# Redesigning a nanobody against a DUF2703 protein

The target is a DUF2703 domain-containing protein from Chloroflexota.

Target sequence: MDIVVYMSPSCDHTDEILQLMEECLAECGVTTGYQTVETRDFEDAKEKKSLGCPTIRTNGVDIEYGPQEPEEYTSGCRYYNTLDGWKPMPPKNLIIGGIKRAQEKL

Starting nanobody, numbered sequentially along the chain: QVQLVESGGGLVQPGGSLRLSCAASGFTFSDYTMNWYRQVPGQGLEWVTSILVGGTPLYADSVKGRFTVSRDNPKSTVSLQMNSLKPEDTGVYYCMALERGTIGPNHWGQGTQVTVSS

Modelled complex:
């Protein structure tokens, strides 16, 4: 199972993103960890296909869009639609869902 | 060379307490999330608690309110205070270290036996 988190240095909530990732990994029993990838600017984000900070992929599949992700790459903040409105972080259940799908190997 | 050494296990009656310790060496301790897992007979390996790089503790629902995890980064140790122990807490408790933000080798201790029995 491969988990990659794309982040930008201009993103001011990276510690919160990493803490959320670590919470989700622990709750899912993942012992192998996750990789972080820095996206320095727009061109770097385009090369690495980051959809903004944070972008999270499990086995190469975006946790929100799945296999039908857009091709609109950016190093800017990525907002997620949650029950409490648009947030610059994914809700916990979205991350857990991506991890569990990867664990099932389906 | 990386080492994790657990200690503090033993036999205790239900309702009793134990304090586990894990001494770490061979890596930059403050960069690692420290975890406790237990091998429960017949149920496989179960996550018990974690303490994140920033010191935030996480607990499995089954131990919340009874167990307290803490870390001492200068001493490279993590501790697990276990109170109100139940027979279902019986198992081998493993300390595990996972480096923040990497898919690298995790590090495991040898385990310490905790037995809760009347």

All structures and binding outcomes here are computed predictions, not measurements.

## Design 1: L52Y + T102S

Placed in the template (the best design so far), L52Y + T102S shifts predicted binding sharply for the worse. The nanobody's Leu52, in CDR2, rests against the target's helical Gln19 and Glu22, while Thr102 in CDR3 pairs its backbone with target Tyr34. The variant has no reliable bound pose, and the effects of the two replacements cannot be separated.

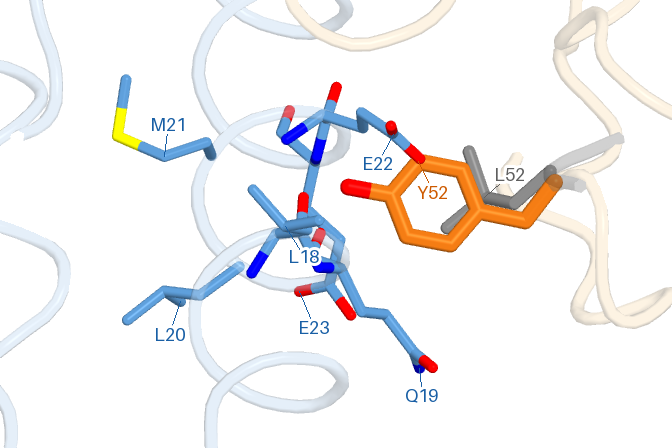
L52Y overlaid on the template's pose near target Gln19 and Glu22, with the old side chain gray, the new one orange and target residues blue. The close-ups each come from a single predicted structure, whose polar contacts are dashed; the text counts only contacts that most of the models share.

## Design 2: L98T

L98T greatly weakens the predicted interaction. Leu98 in CDR3 lies against Thr31 in a target loop, and with threonine the model finds no convincing complex. A shorter, more polar side chain may be unable to fill that space.

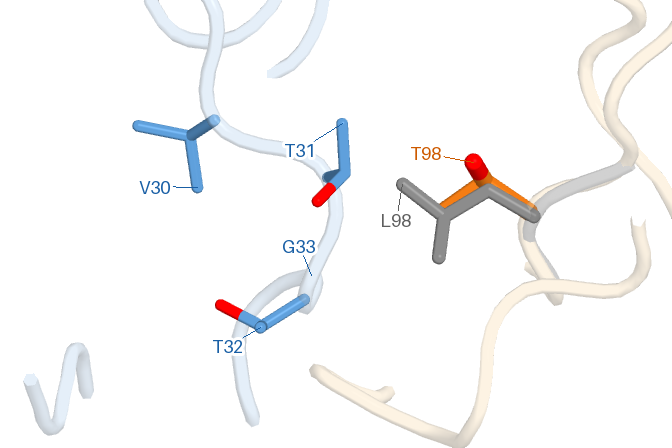
L98T overlaid on the template's pose beside target Val30 to Gly33.

## Design 3: R100W

R100W is a large predicted step back from the template. Arg100 in CDR3 forms salt bridges with Asp15 and Glu22 on the target helix and leans on Leu18. Tryptophan offers bulk but no positive charge, which plausibly explains why the docking becomes uncertain.

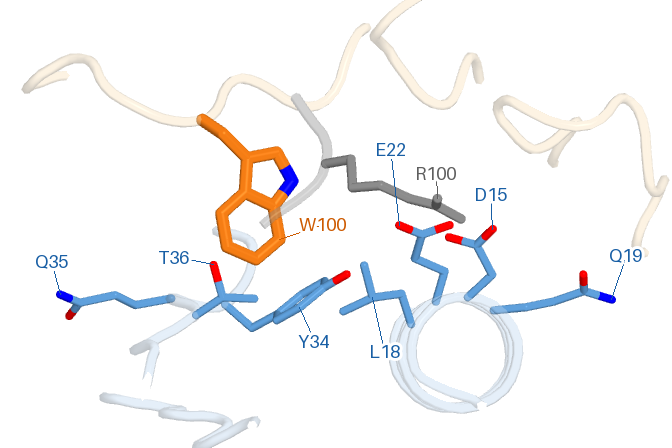
R100W overlaid on the template's pose near target Asp15, Leu18 and Glu22.

## Design 4: L98K

With L98K installed, the nanobody is predicted to be a far poorer binder, with no dependable pose. Lysine has the length that threonine lacks, but it brings a charge to the spot where leucine meets target Thr31. Reach alone seems insufficient.

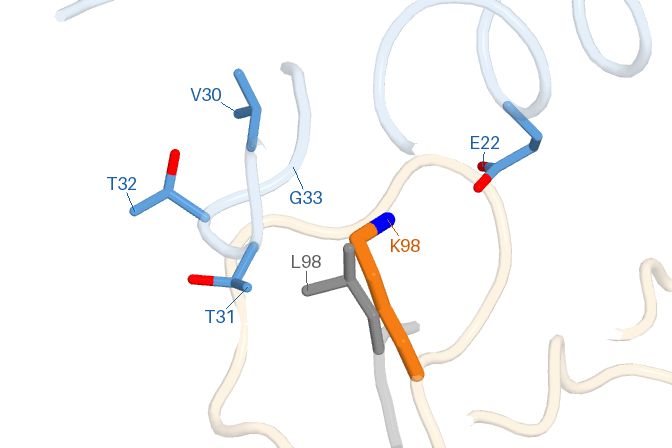
L98K beside target Glu22 and Val30 to Gly33.

## Design 5: T102V

T102V shifts predicted binding favorably. The backbone hydrogen bond from this CDR3 position to target Tyr34 is present before and after, so the contacts do not explain the gain. Valine keeps threonine's branched shape, which suits an extended backbone, and swaps its hydroxyl for a methyl. Val102 joins the template.

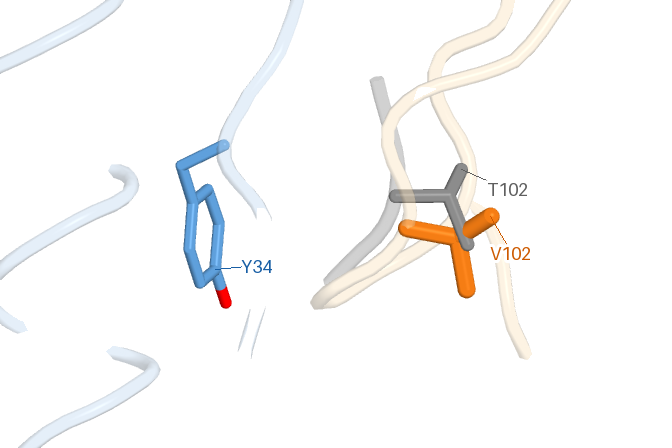
T102V beside target Tyr34.

## Design 6: G54L + I103G

G54L + I103G strengthens the modelled interaction. In CDR2, Gly54 had no consistent contact, whereas Leu54 reaches target Asp15. In CDR3, removing the Ile103 side chain gives up most of its packing against target Tyr34 and Gln35, and the nanobody's Arg100 also loses packing against target Glu22. This design alone cannot say which replacement helps, and both are carried forward.

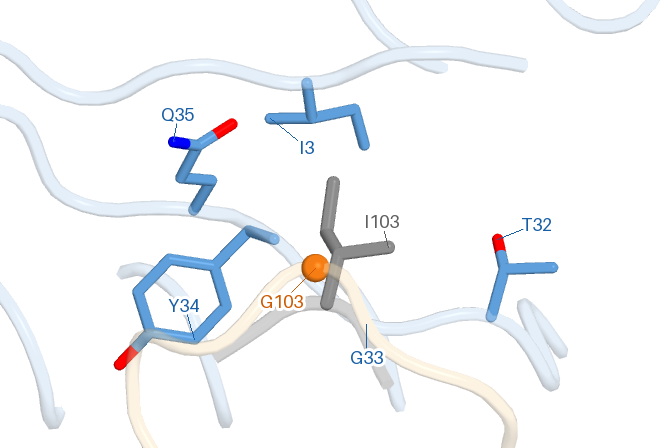
I103G beside target Thr32 to Gln35.

## Design 7: L58H

L58H is a major regression in predicted binding. Leu58 in CDR2 sits against Glu23 on the target helix, and histidine leaves the complex without a trustworthy pose. Although Glu23 is acidic, the contact may depend on a nonpolar side chain lying along its carbon stem.

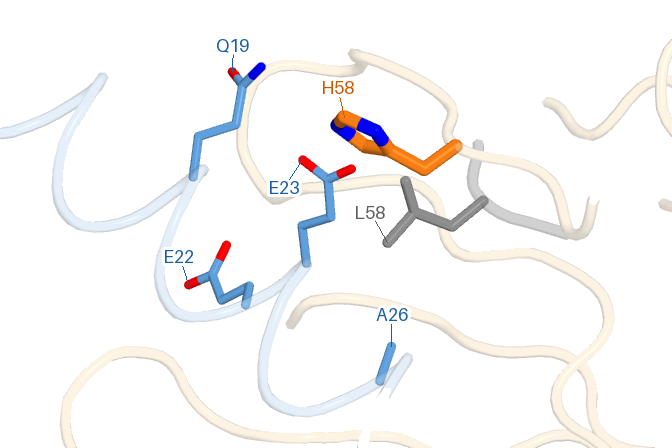
L58H near target Gln19, Glu22, Glu23 and Ala26.

## Design 8: G103I

With G103I installed, the nanobody is expected to be an inferior binder. Isoleucine again packs against target Tyr34 and Gln35, and Arg100 regains its packing on target Glu22, but the nanobody's Leu98 loses touch with target Gly33. This reversal isolates position 103 and shows that glycine is preferred despite packing less, perhaps because it lets CDR3 settle more comfortably along the target.

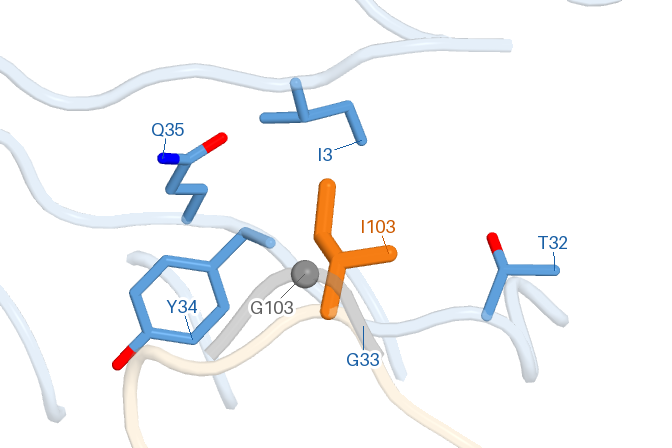
G103I beside target Thr32 to Gln35.

## Design 9: L58H + N106H

L58H + N106H moves predicted binding strongly in the wrong direction, and no credible pose emerges. Besides changing the leucine against target Glu23, it removes CDR3's Asn106, which hydrogen bonds to the backbone of target Thr31. L58H was already very damaging alone, so little can be learned about His106.

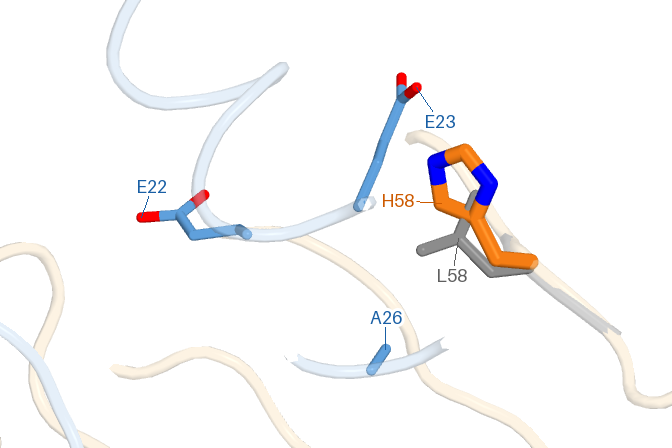
L58H overlaid on the template's pose near target Glu22, Glu23 and Ala26.

## Design 10: L58P + V102Y

L58P + V102Y severely weakens the computed interaction and leaves the binding mode unresolved. Proline restricts the backbone where Leu58 met target Glu23, while tyrosine puts a large ring where Val102 pairs with target Tyr34. Either could be responsible.

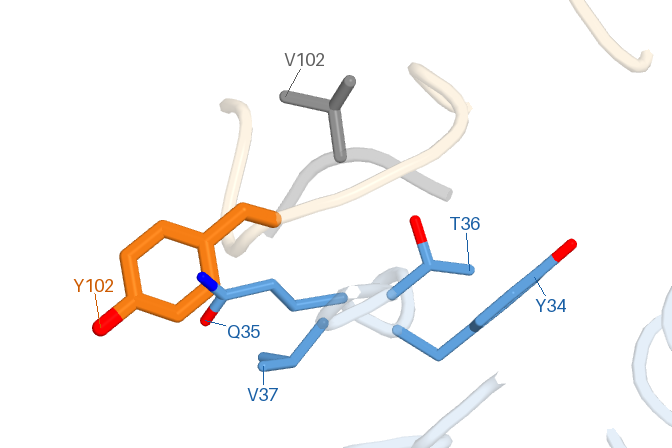
V102Y overlaid on the template's pose beside target Tyr34 to Val37.

## Design 11: L52F + L98V

L52F + L98V falls far behind the template in the predictions, again without a reliable pose. Phenylalanine enlarges the side chain facing target Gln19 and Glu22. Valine shortens the one that now spans target Thr31, Thr32 and Gly33. Both are still hydrophobic, which suggests that shape matters at one site at least.

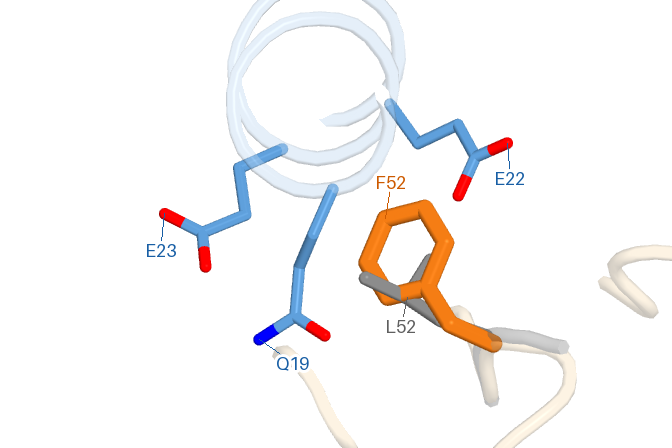
L52F overlaid on the template's pose near target Gln19, Glu22 and Glu23.

## Design 12: T33R + G101A

With T33R + G101A installed, the nanobody is modelled as a much weaker binder with no settled pose. Its Thr33, in CDR1, only grazes target Glu22, while Gly101 in CDR3 hydrogen bonds through its backbone to Thr36 on a target strand. Arginine might crowd the interface, or alanine's methyl might disturb that close backbone approach.

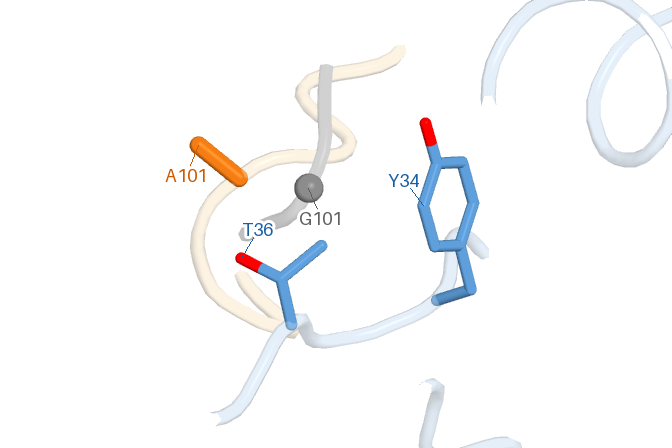
G101A overlaid on the template's pose beside target Tyr34 and Thr36.

## Design 13: L98W

L98W shifts predicted binding heavily for the worse. Leucine covers target Thr31 to Gly33, whereas tryptophan keeps Gly33, reaches Leu25 and lets go of both threonines. The new hydrophobic contact apparently cannot make up for a poorer fit against the loop.

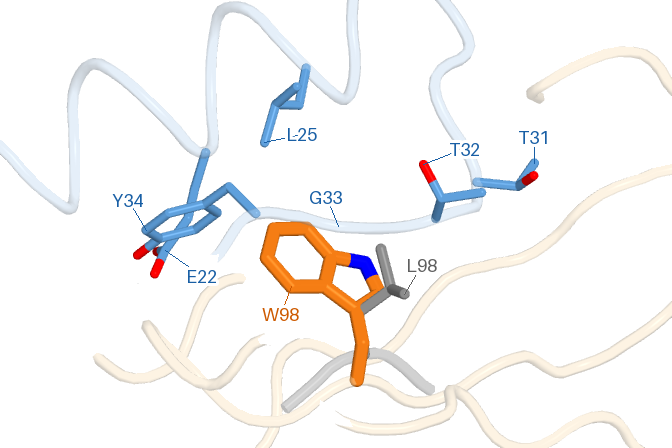
L98W near target Leu25 and Thr31 to Tyr34.

## Design 14: L98F

L98F markedly weakens the predicted interaction. Phenylalanine is smaller than tryptophan, yet the model cannot place this variant with confidence. Leucine's flexible, branched shape may suit target Thr31 to Gly33 better than a flat ring does.

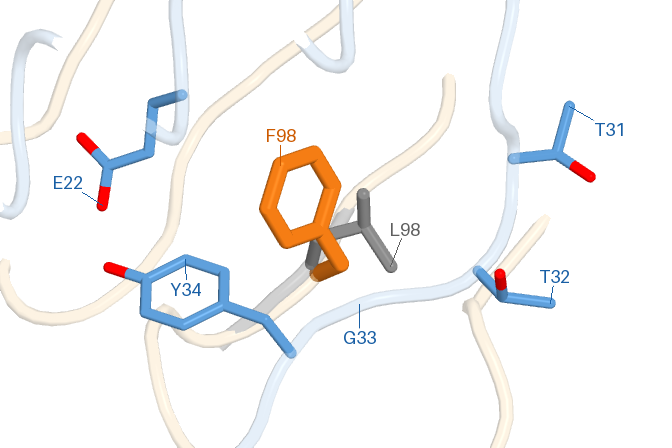
L98F overlaid on the template's pose near target Glu22 and Thr31 to Tyr34.

## Design 15: N106G

N106G is a large predicted improvement on the template. Asparagine reached the backbone of target Thr31 with its side chain, whereas glycine bonds to it directly, backbone to backbone. The nanobody's Gly104 now pairs with target Gly33, Gly101 gains a hydrogen bond to target Gln35, and framework Trp47 picks up target Glu27.

In exchange, Leu54 leaves target Asp15, and Leu98 keeps only Thr32. Removing the side chain seems to let CDR3 lie closer along the target chain, much like an added strand. Gly106 enters the template.

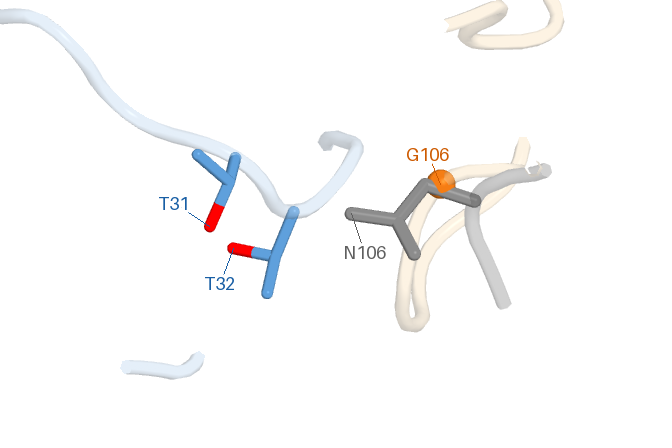
N106G beside target Thr31 and Thr32.

## Design 16: L98F

With L98F installed in this new template, the nanobody is predicted to be an inferior binder. The ring trades leucine's contact with target Thr32 for Leu25 and Gly33, the same partners tryptophan found. Gly101 also loses its hydrogen bond to target Gln35, hinting that the added bulk nudges CDR3 out of line.

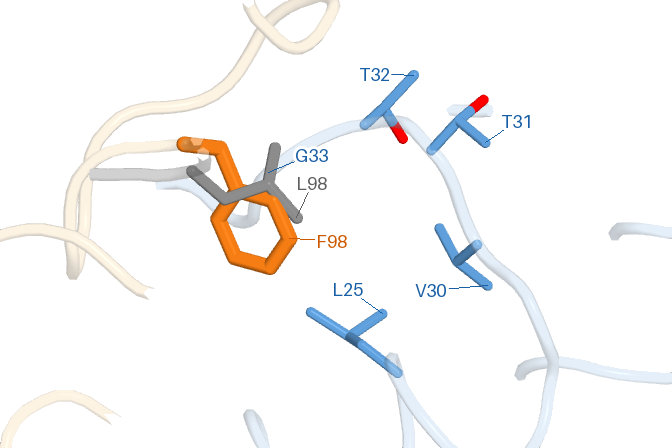
L98F near target Leu25 and Val30 to Gly33.

## Design 17: L54H + L98S

L54H + L98S shifts predicted binding steeply downward, and no clear pose survives. Leu54 only brushes target Gln19, while Leu98 packs against target Thr32. Given the earlier results at position 98, the small, polar serine is the likelier cause, though it is not tested alone.

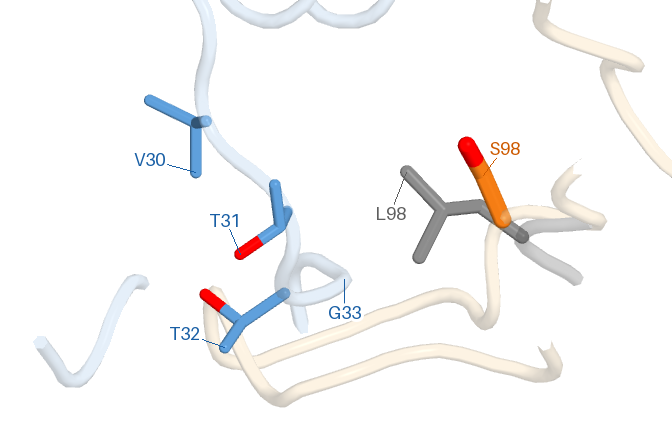
L98S overlaid on the template's pose beside target Val30 to Gly33.

## Design 18: G101D

G101D greatly weakens the modelled interaction. Aspartate keeps the backbone pairing with target Thr36, packs against Tyr34 and Thr36, and adds a backbone hydrogen bond to Tyr34, while the nanobody's Leu98 regains target Thr31. However, both position 101 and Gly103 lose their hydrogen bonds to target Gln35. A side chain here probably distorts the close backbone fit, and its negative charge may be unwelcome near the acidic helix.

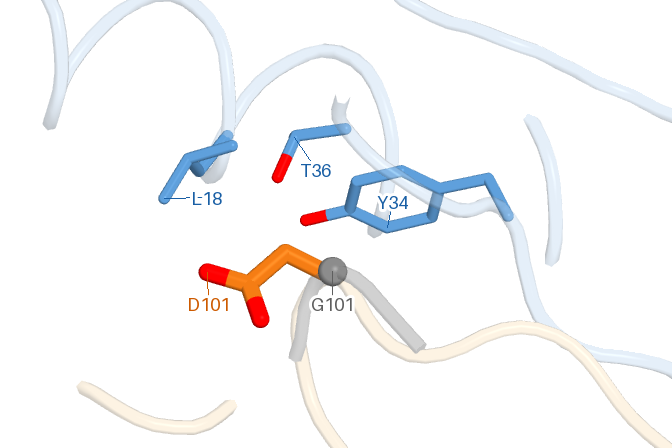
G101D near target Leu18, Tyr34 and Thr36.

## What this target wants

The best design overall is Design 15, carrying G54L + T102V + I103G + N106G. It has a confidently modelled interface and is predicted to bind far better than the starting nanobody.

Final sequence: QVQLVESGGGLVQPGGSLRLSCAASGFTFSDYTMNWYRQVPGQGLEWVTSILVLGTPLYADSVKGRFTVSRDNPKSTVSLQMNSLKPEDTGVYYCMALERGVGGPGHWGQGTQVTVSS

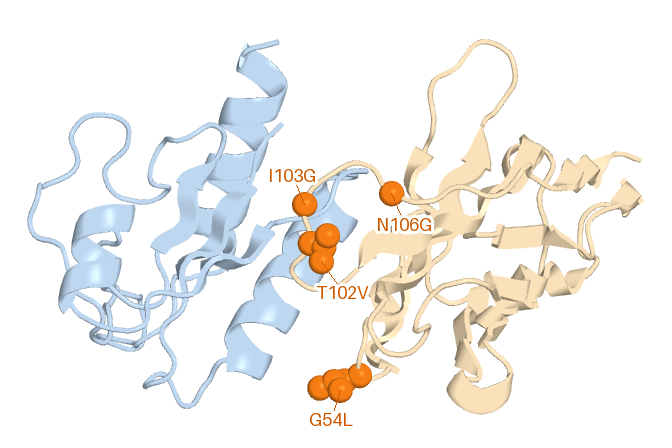
The final complex, with the target pale blue, the nanobody pale orange and side chains that differ from the start as orange spheres.

The predictions favor a CDR3 that runs backbone to backbone along target Thr31 to Thr36, using nanobody positions 101 to 104 and 106. Glycine is preferred to the alternatives tried alone at 101, 103 and 106, and valine to threonine at 102. Bulkier side chains at those glycine positions are best avoided, even when they add packing.

Against the target helix, the models favor a positive Arg100 bridging Asp15 and Glu22, and a nonpolar Leu58 on Glu23. Leu52 and Thr56 also meet this helix, though aromatic residues at 52 were tried only in pairs and Thr56 was never varied. Leu54 is retained without clear evidence of its own benefit.

Position 98 appears to need a medium-sized aliphatic side chain against the target loop, since every smaller, charged or aromatic substitute appeared only in designs predicted to be worse. Around it, the nanobody's unchanged Tyr37, Met96 and Trp108 pack against target Thr31, and Trp47 covers Ala26 and Glu27. Overall, the predictions favor keeping these packing residues and the arginine while leaving the CDR3 backbone free to approach the target closely.